# Minibinder variants against a Streptomyces recombinase family protein

The binder covered a surface of the target, a recombinase family protein from Streptomyces, where a largely hydrophobic strand lay between two helices. One helix presented mostly nonpolar side chains, while the other was more polar and carried an arginine.

Target sequence: MAVYVLVTPGQDPAARLAAAQALASQQGWTVVTVTFDTTGPTDPATRPQLARLLGAVTRGDVQAIVAASRTDISPFDDQYLHVLDQLQARGGGLALACDETSL

Starting design, a 94-residue minibinder: SIGAARRGIREIFEKAKRERISLADLLLMLAVHAYRVLKKVPIEGSQERRREIEDILNELAREFGLKVNFRVFYDVDPKTGAPSPTLEIVPRNN

Computed backbone of the complex, before any changes:
């Protein structure tokens, strides 16, 4: 499992990272990597750390991504679903610490 | 200073060993601390500072037997041009 969050420039990532880590601990998932993007709410396709994690999923180094909420990926359905499709195509998944994935 | 940054990072490793903190929680603590250190650094010419912090993290990871590599990156806010530090933690094969 990899913990990933999106951080708006100037924001501290600690609370969002802690939320994702808490879910992984509650589920008994092994976290092997932690990263975050500091780009703000850009298109997920432009985020370097998310791209590196997708590569790790393809290599089998990471089974899934754990995030704090949907907003770490995108509030926009098309962008969000595209990331889910990429993860599924690579044999991976996404888990959110905060509920409410609305499609 | 670089010496202060090294001491702060060492204290996290020592606390984790003393308190038997899990690898996952240690990785989180290091990621958050490294971000906070890098965010406080004046940003002009920050590539040298990025490398220095990356080297300290990897040196101490090896000293404490942690099988990970740290990579530190500098993203730039495309709207304002303000630089922002981030990092990646990757499992290391010895």
């Amino acid at each position: 499992m990899a913990v990933y969050v999106l951080v708006t420039p100037g924001q501290d990532p600690a609370a969002r990272l802690a939320a994702a880590q808490a879910l992984a601990s509650q589920q008994g998932w092994t976290v092997v990597t932690v990263t975050f993007d500091t780009t703000g709410p850009t298109d997920p396709a432009t985020r370097p750390q998310l791209a590196r994690l997708l590569g790790a999923v393809t290599r089998g180094d990471v089974q899934a991504i754990v995030a704090a909420s949907r907003t770490d990926i995108s509030p926009f359905d098309d962008q969000y679903l595209h990331v889910l499709d990429q993860l599924q195509a690579r044999g991976g998944g996404l888990a959110l610490a905060c509920d409410e994935t609305s499609l | 200073s670089i010496g202060a940054a090294r001491r702060g990072i060492r204290e996290i490793f020592e606390k984790a060993k003393r308190e038997r903190i899990s690898l996952a929680d240690l990785l989180l603590m290091l990621a958050v601390h490294a971000y906070r250190v890098l965010k406080k650094v004046p940003i002009e010419g920050s590539q040298e500072r990025r490398r220095e912090i990356e080297d300290i993290l990897n040196e101490l990871a090896r000293e404490f037997g942690l099988k990970v590599n740290f990579r530190v990156f500098y993203d730039v806010d495309p709207k304002t041009g303000a630089p922002s530090p981030t990092l990646e933690i990757v499992p290391r094969n010895n």

The binder's second helix faced target Ala14, Leu17, Val34 and Phe36, and its two strands lay toward target Thr38, Pro48 and Arg52. Every structure and binding outcome described here was predicted by computation, and none was measured. Each mutant was made from the working design, the best design up to that point, and compared with it.

## 1. D75S

Asp75, on the binder's first strand, rested against target Pro48. Relative to the working design, D75S was predicted to be neutral for binding, and it was not kept. Serine held the proline contact and added a hydrogen bond to target Gln49, suggesting that a negative charge was dispensable in this setting.

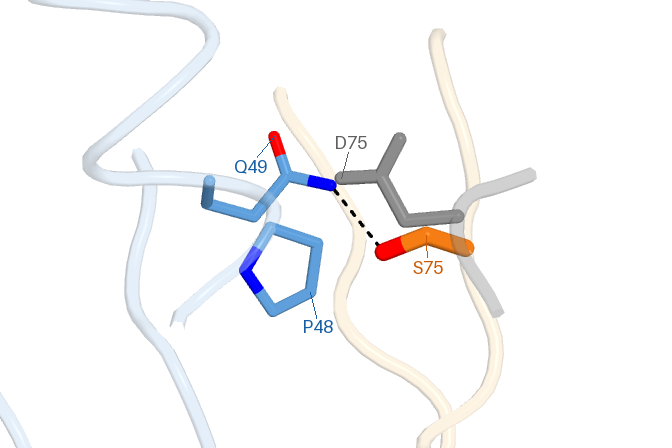
D75S near target Pro48 and Gln49, with the old binder laid onto the new pose, the old side chain in gray, the new one in orange and target residues in blue. Throughout, dashed lines are the polar contacts of just the one model drawn; the text follows the consensus of the predictions, so the two can differ.

## 2. T86M

Thr86, on the binder's second strand, only grazed target Phe36 and Gln49. The prediction flagged T86M for a large affinity loss. No reliable binding pose emerged, so the cause was uncertain, although a long methionine may not have fitted where the compact threonine sat.

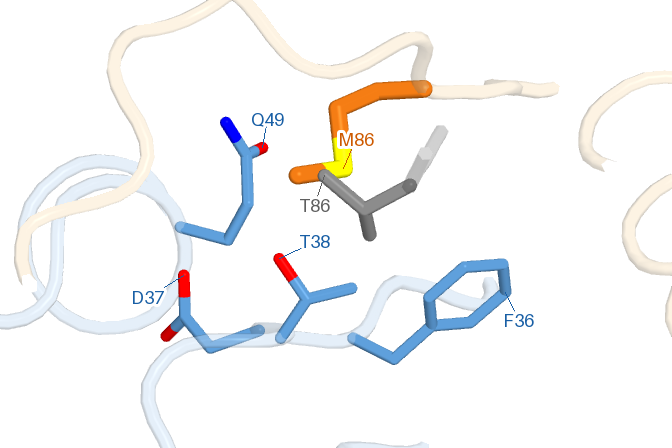
T86M with target Phe36, Asp37, Thr38 and Gln49.

## 3. Y35R+R36V+E88Q

On the binder's second helix, Tyr35 lay against target Pro13 and Phe36 and hydrogen-bonded to the backbone of target Gln11, while Arg36 formed a salt bridge with target Asp12. Binder Glu88 had no consistent partner. With Y35R+R36V+E88Q, predicted binding worsened greatly. The complex could not be modelled with confidence. Losing the aromatic ring was a plausible cause, but the three effects could not be separated.

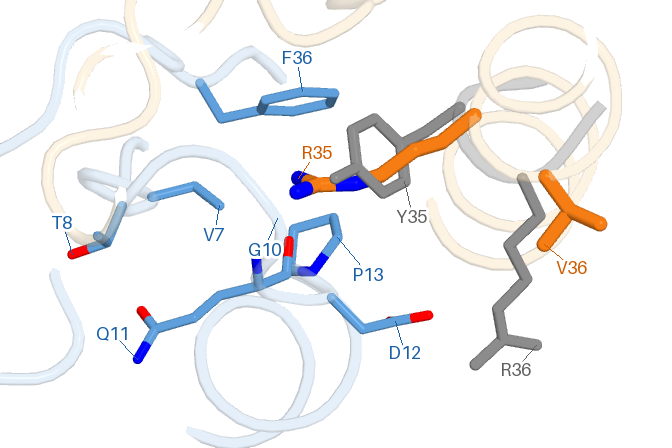
Y35R and R36V laid onto the earlier design's pose, near target Gln11, Asp12, Pro13 and Phe36.

## 4. Y35L

Y35L alone replaced the binder tyrosine that met target Gln11, Pro13 and Phe36. It was predicted to be highly detrimental to binding, and gave no dependable pose. Hydrophobicity alone seemed insufficient here, since leucine lacks both the flat ring and the hydroxyl of tyrosine.

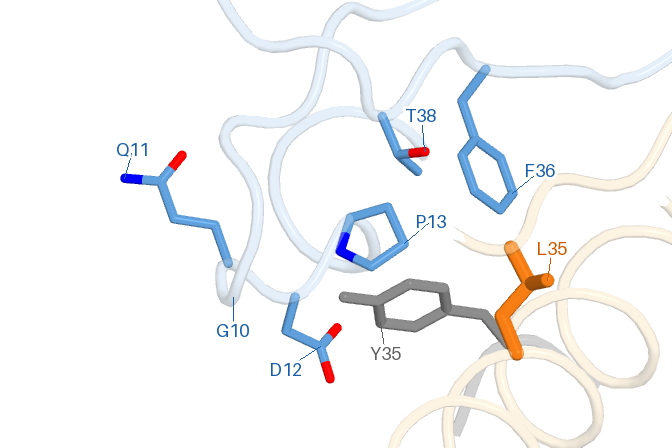
Y35L laid onto the earlier design's pose, near target Gln11, Pro13 and Phe36.

## 5. F73R+D75P+L87G

On the binder's strands, Phe73 leaned on target Arg52, Asp75 met target Pro48, and Leu87 brushed target Val34. F73R+D75P+L87G was flagged for a large predicted affinity loss, and its placement was unresolved. Any of the mutations could have contributed, because arginine could repel target Arg52, and both proline and glycine tend to destabilize strands.

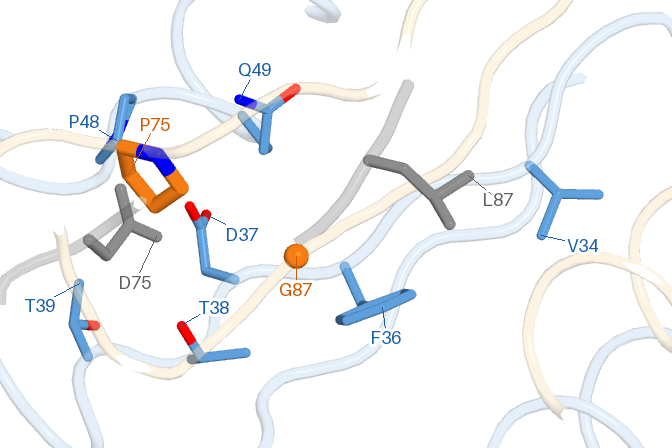
D75P and L87G laid onto the earlier design's pose, near target Val34, Pro48 and Gln49.

## 6. A31L

Ala31, on the binder's second helix, reached only target Val34. With A31L, predicted binding improved greatly, and this mutant became the working design. Leucine contacted target Leu17, Val34, Thr35 and Phe36, although binder Tyr35 lost its contact with target Pro13. The larger side chain probably filled a hydrophobic space between the target's helix and strand.

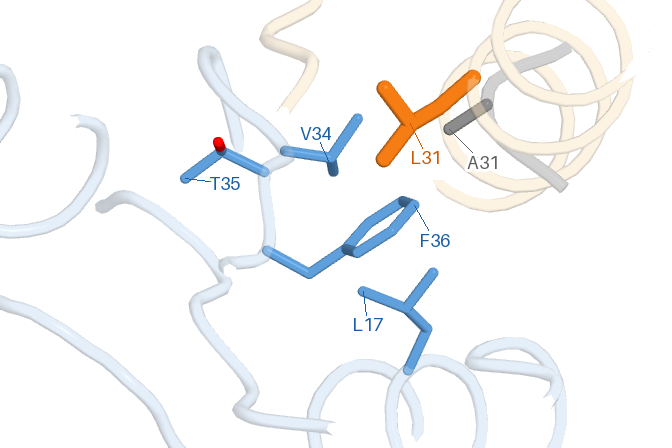
A31L with target Leu17, Val34, Thr35 and Phe36.

## 7. L27Q

Binder Leu27, a helical turn from Leu31, sat against target Val34. L27Q was expected to be strongly detrimental to binding. Glutamine still touched that valine and hydrogen-bonded to the backbone of target Val32. Binder Tyr35 regained target Pro13, but binder Leu31, Thr86 and Ile89 lost packing against target Thr35, Arg52 and Val32, respectively. The new bond apparently could not repay the cost of placing a polar amide among valines.

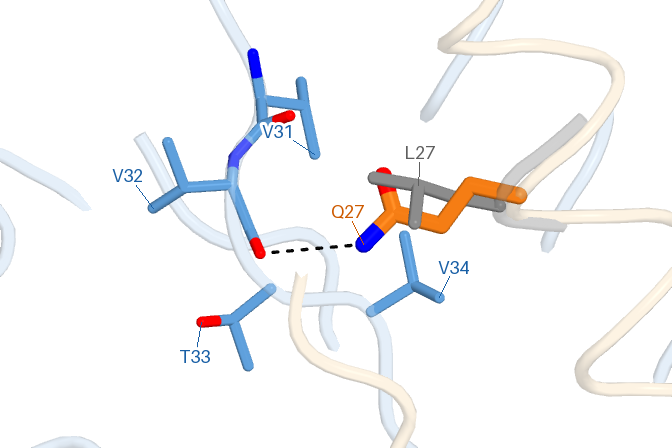
L27Q with target Val31, Val32, Thr33 and Val34.

## 8. A24G+L28V+D75E

The backbone of binder Ala24 hydrogen-bonded to target Gln21, and binder Leu28 contacted target Leu17, Ala18 and Gln21. Binder Asp75 by now had a hydrogen bond to target Gln49 and a salt bridge to target Arg52. A24G+L28V+D75E was flagged for a predicted affinity gain, and all three mutations were carried forward.

Gly24 only skimmed the target, Val28 kept target Leu17 and Gln21, and Glu75 kept the salt bridge. Binder Leu27 gained target Val32, and binder Tyr35 exchanged target Thr38 for Pro13. Smaller side chains may have let the helix settle better, though this mutant alone could not apportion the credit.

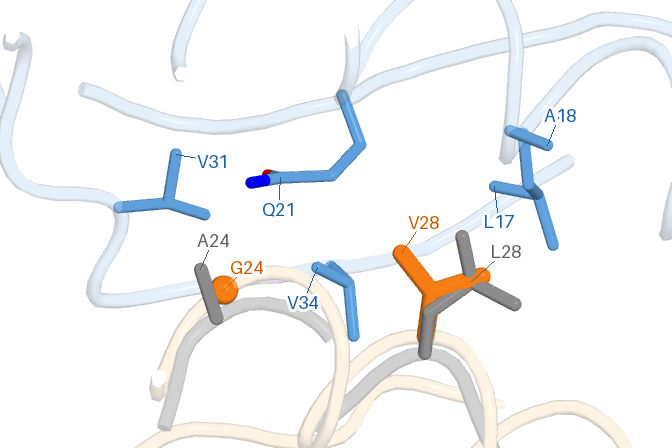
L28V and A24G with target Leu17, Ala18, Gln21 and Val31.

## 9. L31A+I89V

Binder Leu31 spanned target Leu17 and Val34 through Phe36, while binder Ile89 met target Val32 through both its side chain and a backbone hydrogen bond. With L31A+I89V, modelled binding worsened sharply. Alanine reached only target Val34, Val89 kept only the backbone bond, and binder Ser84 lost its hydrogen bond to target Asp37. Removing nonpolar contact at two sites was the likely cost.

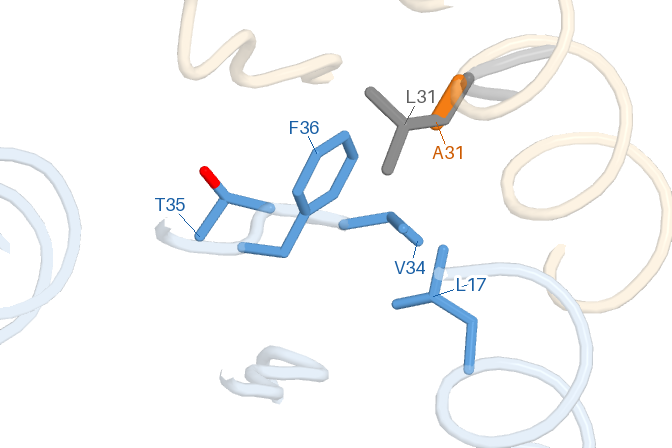
L31A with target Leu17, Val34, Thr35 and Phe36.

## 10. L31A+E75D

L31A+E75D shortened the same binder leucine along with Glu75, the partner of target Arg52. The pair was predicted to be detrimental to binding. Ala31 again touched only target Val34, whereas Asp75 kept the salt bridge and added a hydrogen bond to target Gln49. Binder Leu27, Val28 and Tyr35 picked up contacts, but these apparently did not replace the leucine's bulk.

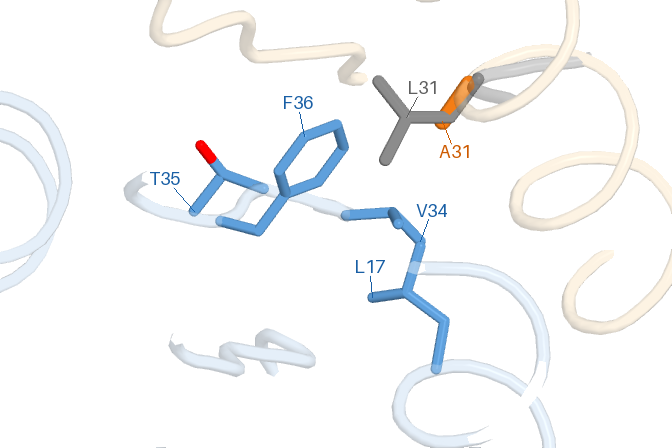
L31A beside target Leu17 and Val34 through Phe36.

## 11. G24A

Gly24, on the binder's second helix, made only faint contact with target Gln21 and Val31. G24A was flagged for a predicted affinity loss. Alanine pressed against target Val31, and binder Tyr35, Pro83 and Ser84 also gained contacts, so the contacts did not explain the result. Even a methyl group may have hindered the helix's fit, and the reversal suggested that glycine had contributed in mutant 8.

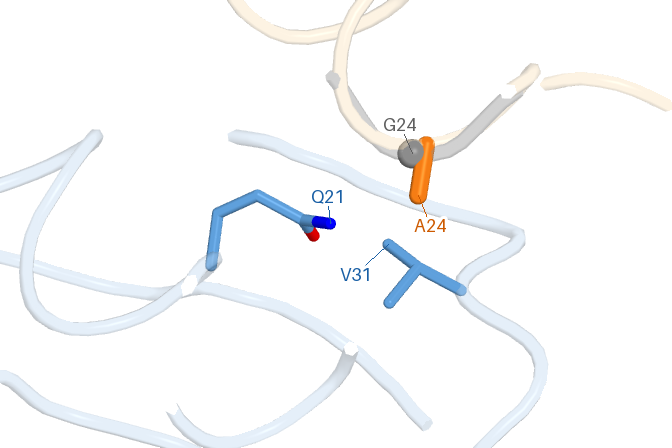
G24A with target Gln21 and Val31.

## 12. Y35R+F73L+L87F

Binder Tyr35 lay against target Pro13 and Phe36, and binder Phe73 against target Arg52. Binder Leu87 held target Val34 by side-chain contact and backbone pairing. With Y35R+F73L+L87F, computed binding worsened greatly, and no trustworthy pose was found. This matched the earlier replacements of Tyr35, although the other mutations, including a bulky ring on the paired strand, may have added to the loss.

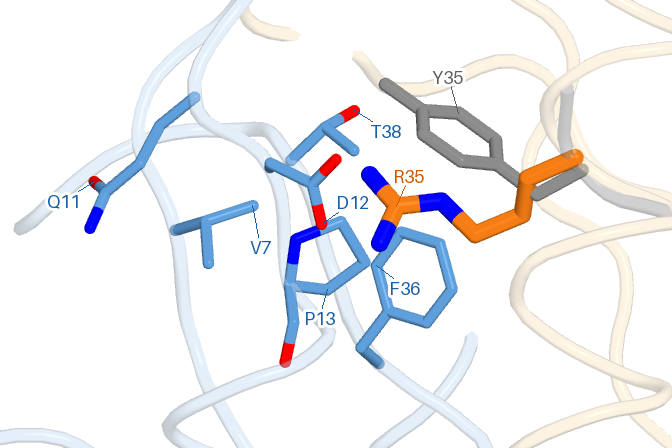
Y35R laid onto the earlier design's pose, near target Gln11, Pro13 and Phe36.

## 13. L27A+V28L+L31A

Along the binder helix, Leu27 covered target Val31, Val32 and Val34, Val28 met target Leu17 and Gln21, and Leu31 bridged the target's helix and strand. L27A+V28L+L31A was predicted to be severely detrimental to binding. Both alanines were left with only target Val34, which Ala27 scarcely reached, and Leu28 found no new partners. The hydrophobic center of the interface was probably underfilled.

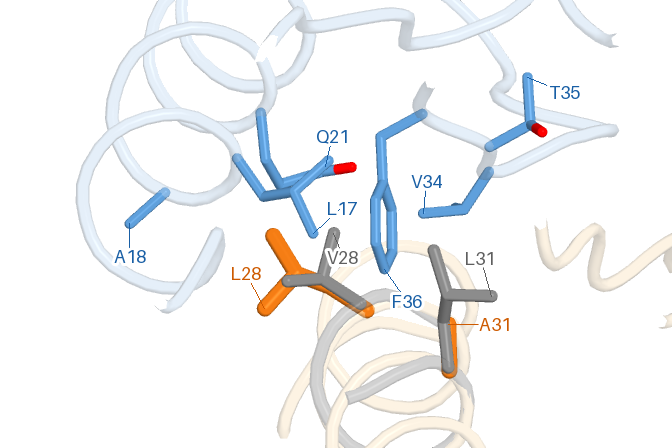
V28L and L31A with target Leu17, Gln21, Val34 and Phe36.

## 14. R36N+F73L+S84N

Binder Arg36 paired with target Asp12, and binder Phe73 leaned on target Arg52. Binder Ser84 hydrogen-bonded to target Asp37, Gln49 and the Phe36 backbone. The prediction flagged R36N+F73L+S84N for an affinity loss.

Asn36 had no lasting partner, while Leu73 still met target Arg52. Asn84 touched target Pro48 and Gln49 but, of the hydrogen bonds, kept only the one from its backbone to Gln49. Binder Leu31 also lost target Leu17. The sparser polar network may have mattered, but no mutation was isolated.

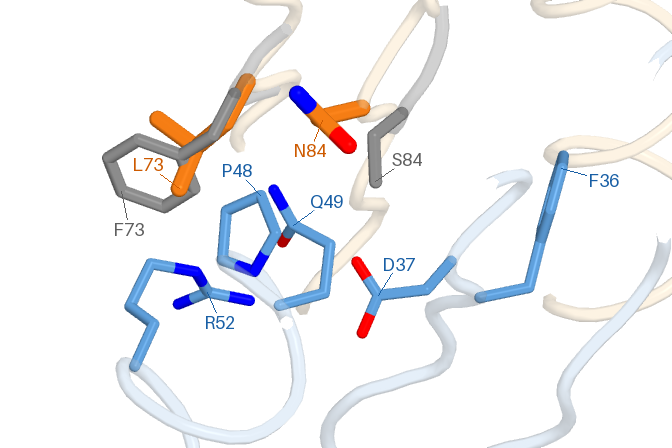
S84N and F73L with target Phe36, Asp37, Pro48, Gln49 and Arg52.

## 15. E75D

Binder Glu75 formed a salt bridge with target Arg52. With E75D, predicted binding held about level, and the working design kept glutamate. Aspartate preserved the bridge and added a hydrogen bond to target Gln49. Either acid seemed to serve, which pointed to L31A as the source of the loss in mutant 10.

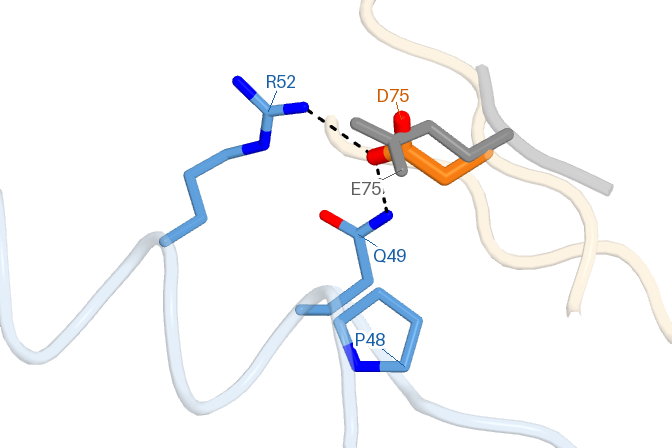
E75D with target Pro48, Gln49 and Arg52.

## 16. V32L+P83N

Val32, on the binder helix, touched target Ala14, and the backbone of binder Pro83 hydrogen-bonded to target Thr38. V32L+P83N was predicted to be beneficial for binding, and both mutations entered the working design.

Leu32 reached target Leu17 as well as Ala14, and Asn83 kept the backbone bond. Binder Ser84 shifted its packing from target Gln49 to Phe36 and lost its bond to target Asp37, while binder Arg36 lost its salt bridge. Wider hydrophobic coverage may have outweighed those losses, although neither mutation was tested alone.

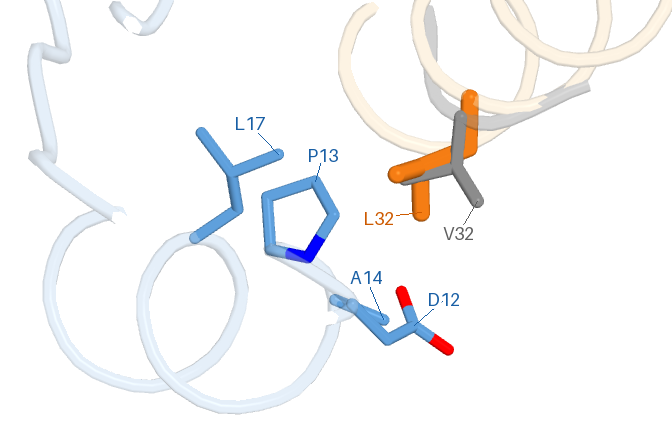
V32L with target Asp12, Pro13, Ala14 and Leu17.

## 17. L32A+F73E+I89L

Binder Leu32 covered target Ala14 and Leu17, binder Phe73 met target Arg52, and binder Ile89 paired with target Val32. L32A+F73E+I89L was flagged for a large predicted affinity loss. Ala32 and Glu73 hardly reached the target, whereas Leu89 kept the isoleucine's contacts. Binder Arg36 recovered its salt bridge, but binder Leu87 lost packing against target Val34. Reduced nonpolar contact was the likely cause, and glutamate formed no compensating salt bridge with target Arg52.

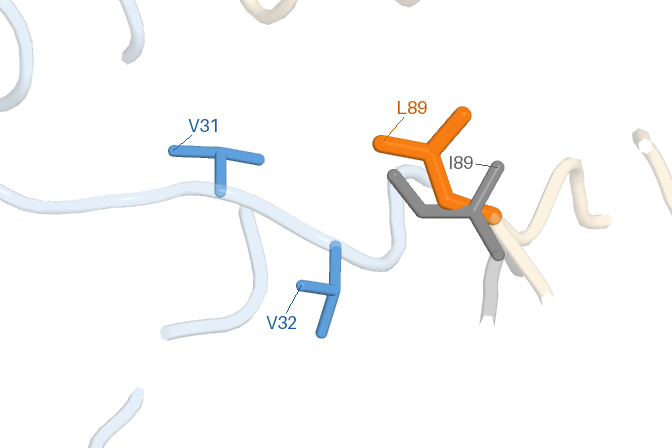
I89L with target Val31 and Val32.

## 18. G24N+E75Q+E88I

Binder Gly24 lightly touched target Gln21 and Val31, binder Glu75 paired with target Arg52, and binder Glu88 grazed target Val32 and Thr33. With G24N+E75Q+E88I, predicted binding worsened greatly.

Asn24 contacted target Gln21 and Val31 and hydrogen-bonded to the backbone of target Trp29 and Val31. Gln75 traded the salt bridge for contact with target Pro48, and Ile88 rested on target Thr33. As with alanine, a side chain at binder position 24 may have disturbed the fit despite adding contacts, though the other mutations could have shared the blame.

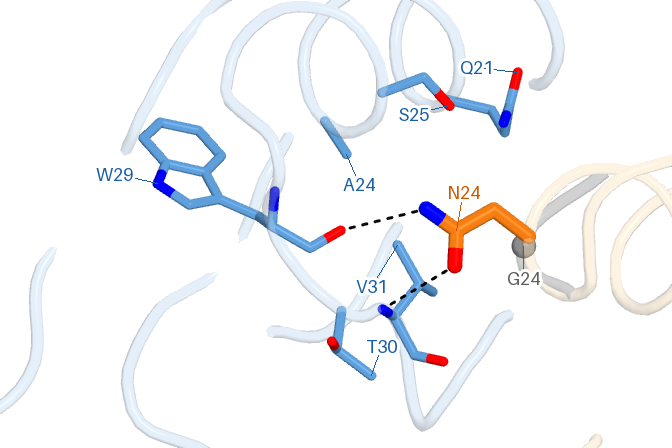
G24N with target Gln21, Ser25, Trp29 and Val31.

## The final design and what the target favored

The best design overall was mutant 16, which carried A24G+L28V+A31L+V32L+D75E+P83N. It was predicted to bind far better than the starting design, with a confidently modelled interface.

Final sequence: SIGAARRGIREIFEKAKRERISLGDLLVMLLLHAYRVLKKVPIEGSQERRREIEDILNELAREFGLKVNFRVFYEVDPKTGANSPTLEIVPRNN

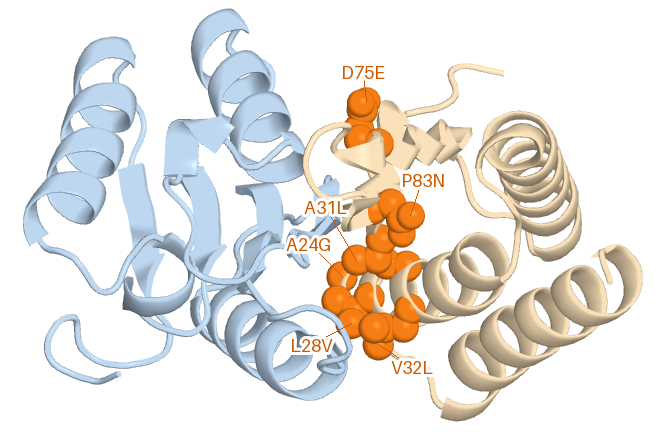
The whole final complex, with the target in pale blue, the binder in pale orange and side chains that differ from the start as orange spheres.

The predictions favored a nonpolar helical face over target Ala14, Leu17, Val31, Val32, Val34 and Phe36. On the binder, the clearest support was for leucine at positions 27 and 31, tyrosine at 35 and glycine at 24. Val28 and Leu32 completed that face, though each was favored only in combination with other mutations.

Beside the helix, the favored binder paired its second strand with the target's, through backbone bonds from Leu87 and Ile89 to target Val34 and Val32, reinforced by their aliphatic side chains. The backbones of binder Asn83 and Pro85 and the small polar residues Ser84 and Thr86 supplied further hydrogen bonds. Target Arg52 was met by binder Phe73 and an acid at position 75, where aspartate and glutamate performed alike.

The predictions disfavored a side chain at binder position 24, a polar amide at 27, alanine at 31, loss of the tyrosine at 35 and methionine at 86. They rewarded a closely fitted hydrophobic center more consistently than extra hydrogen bonds.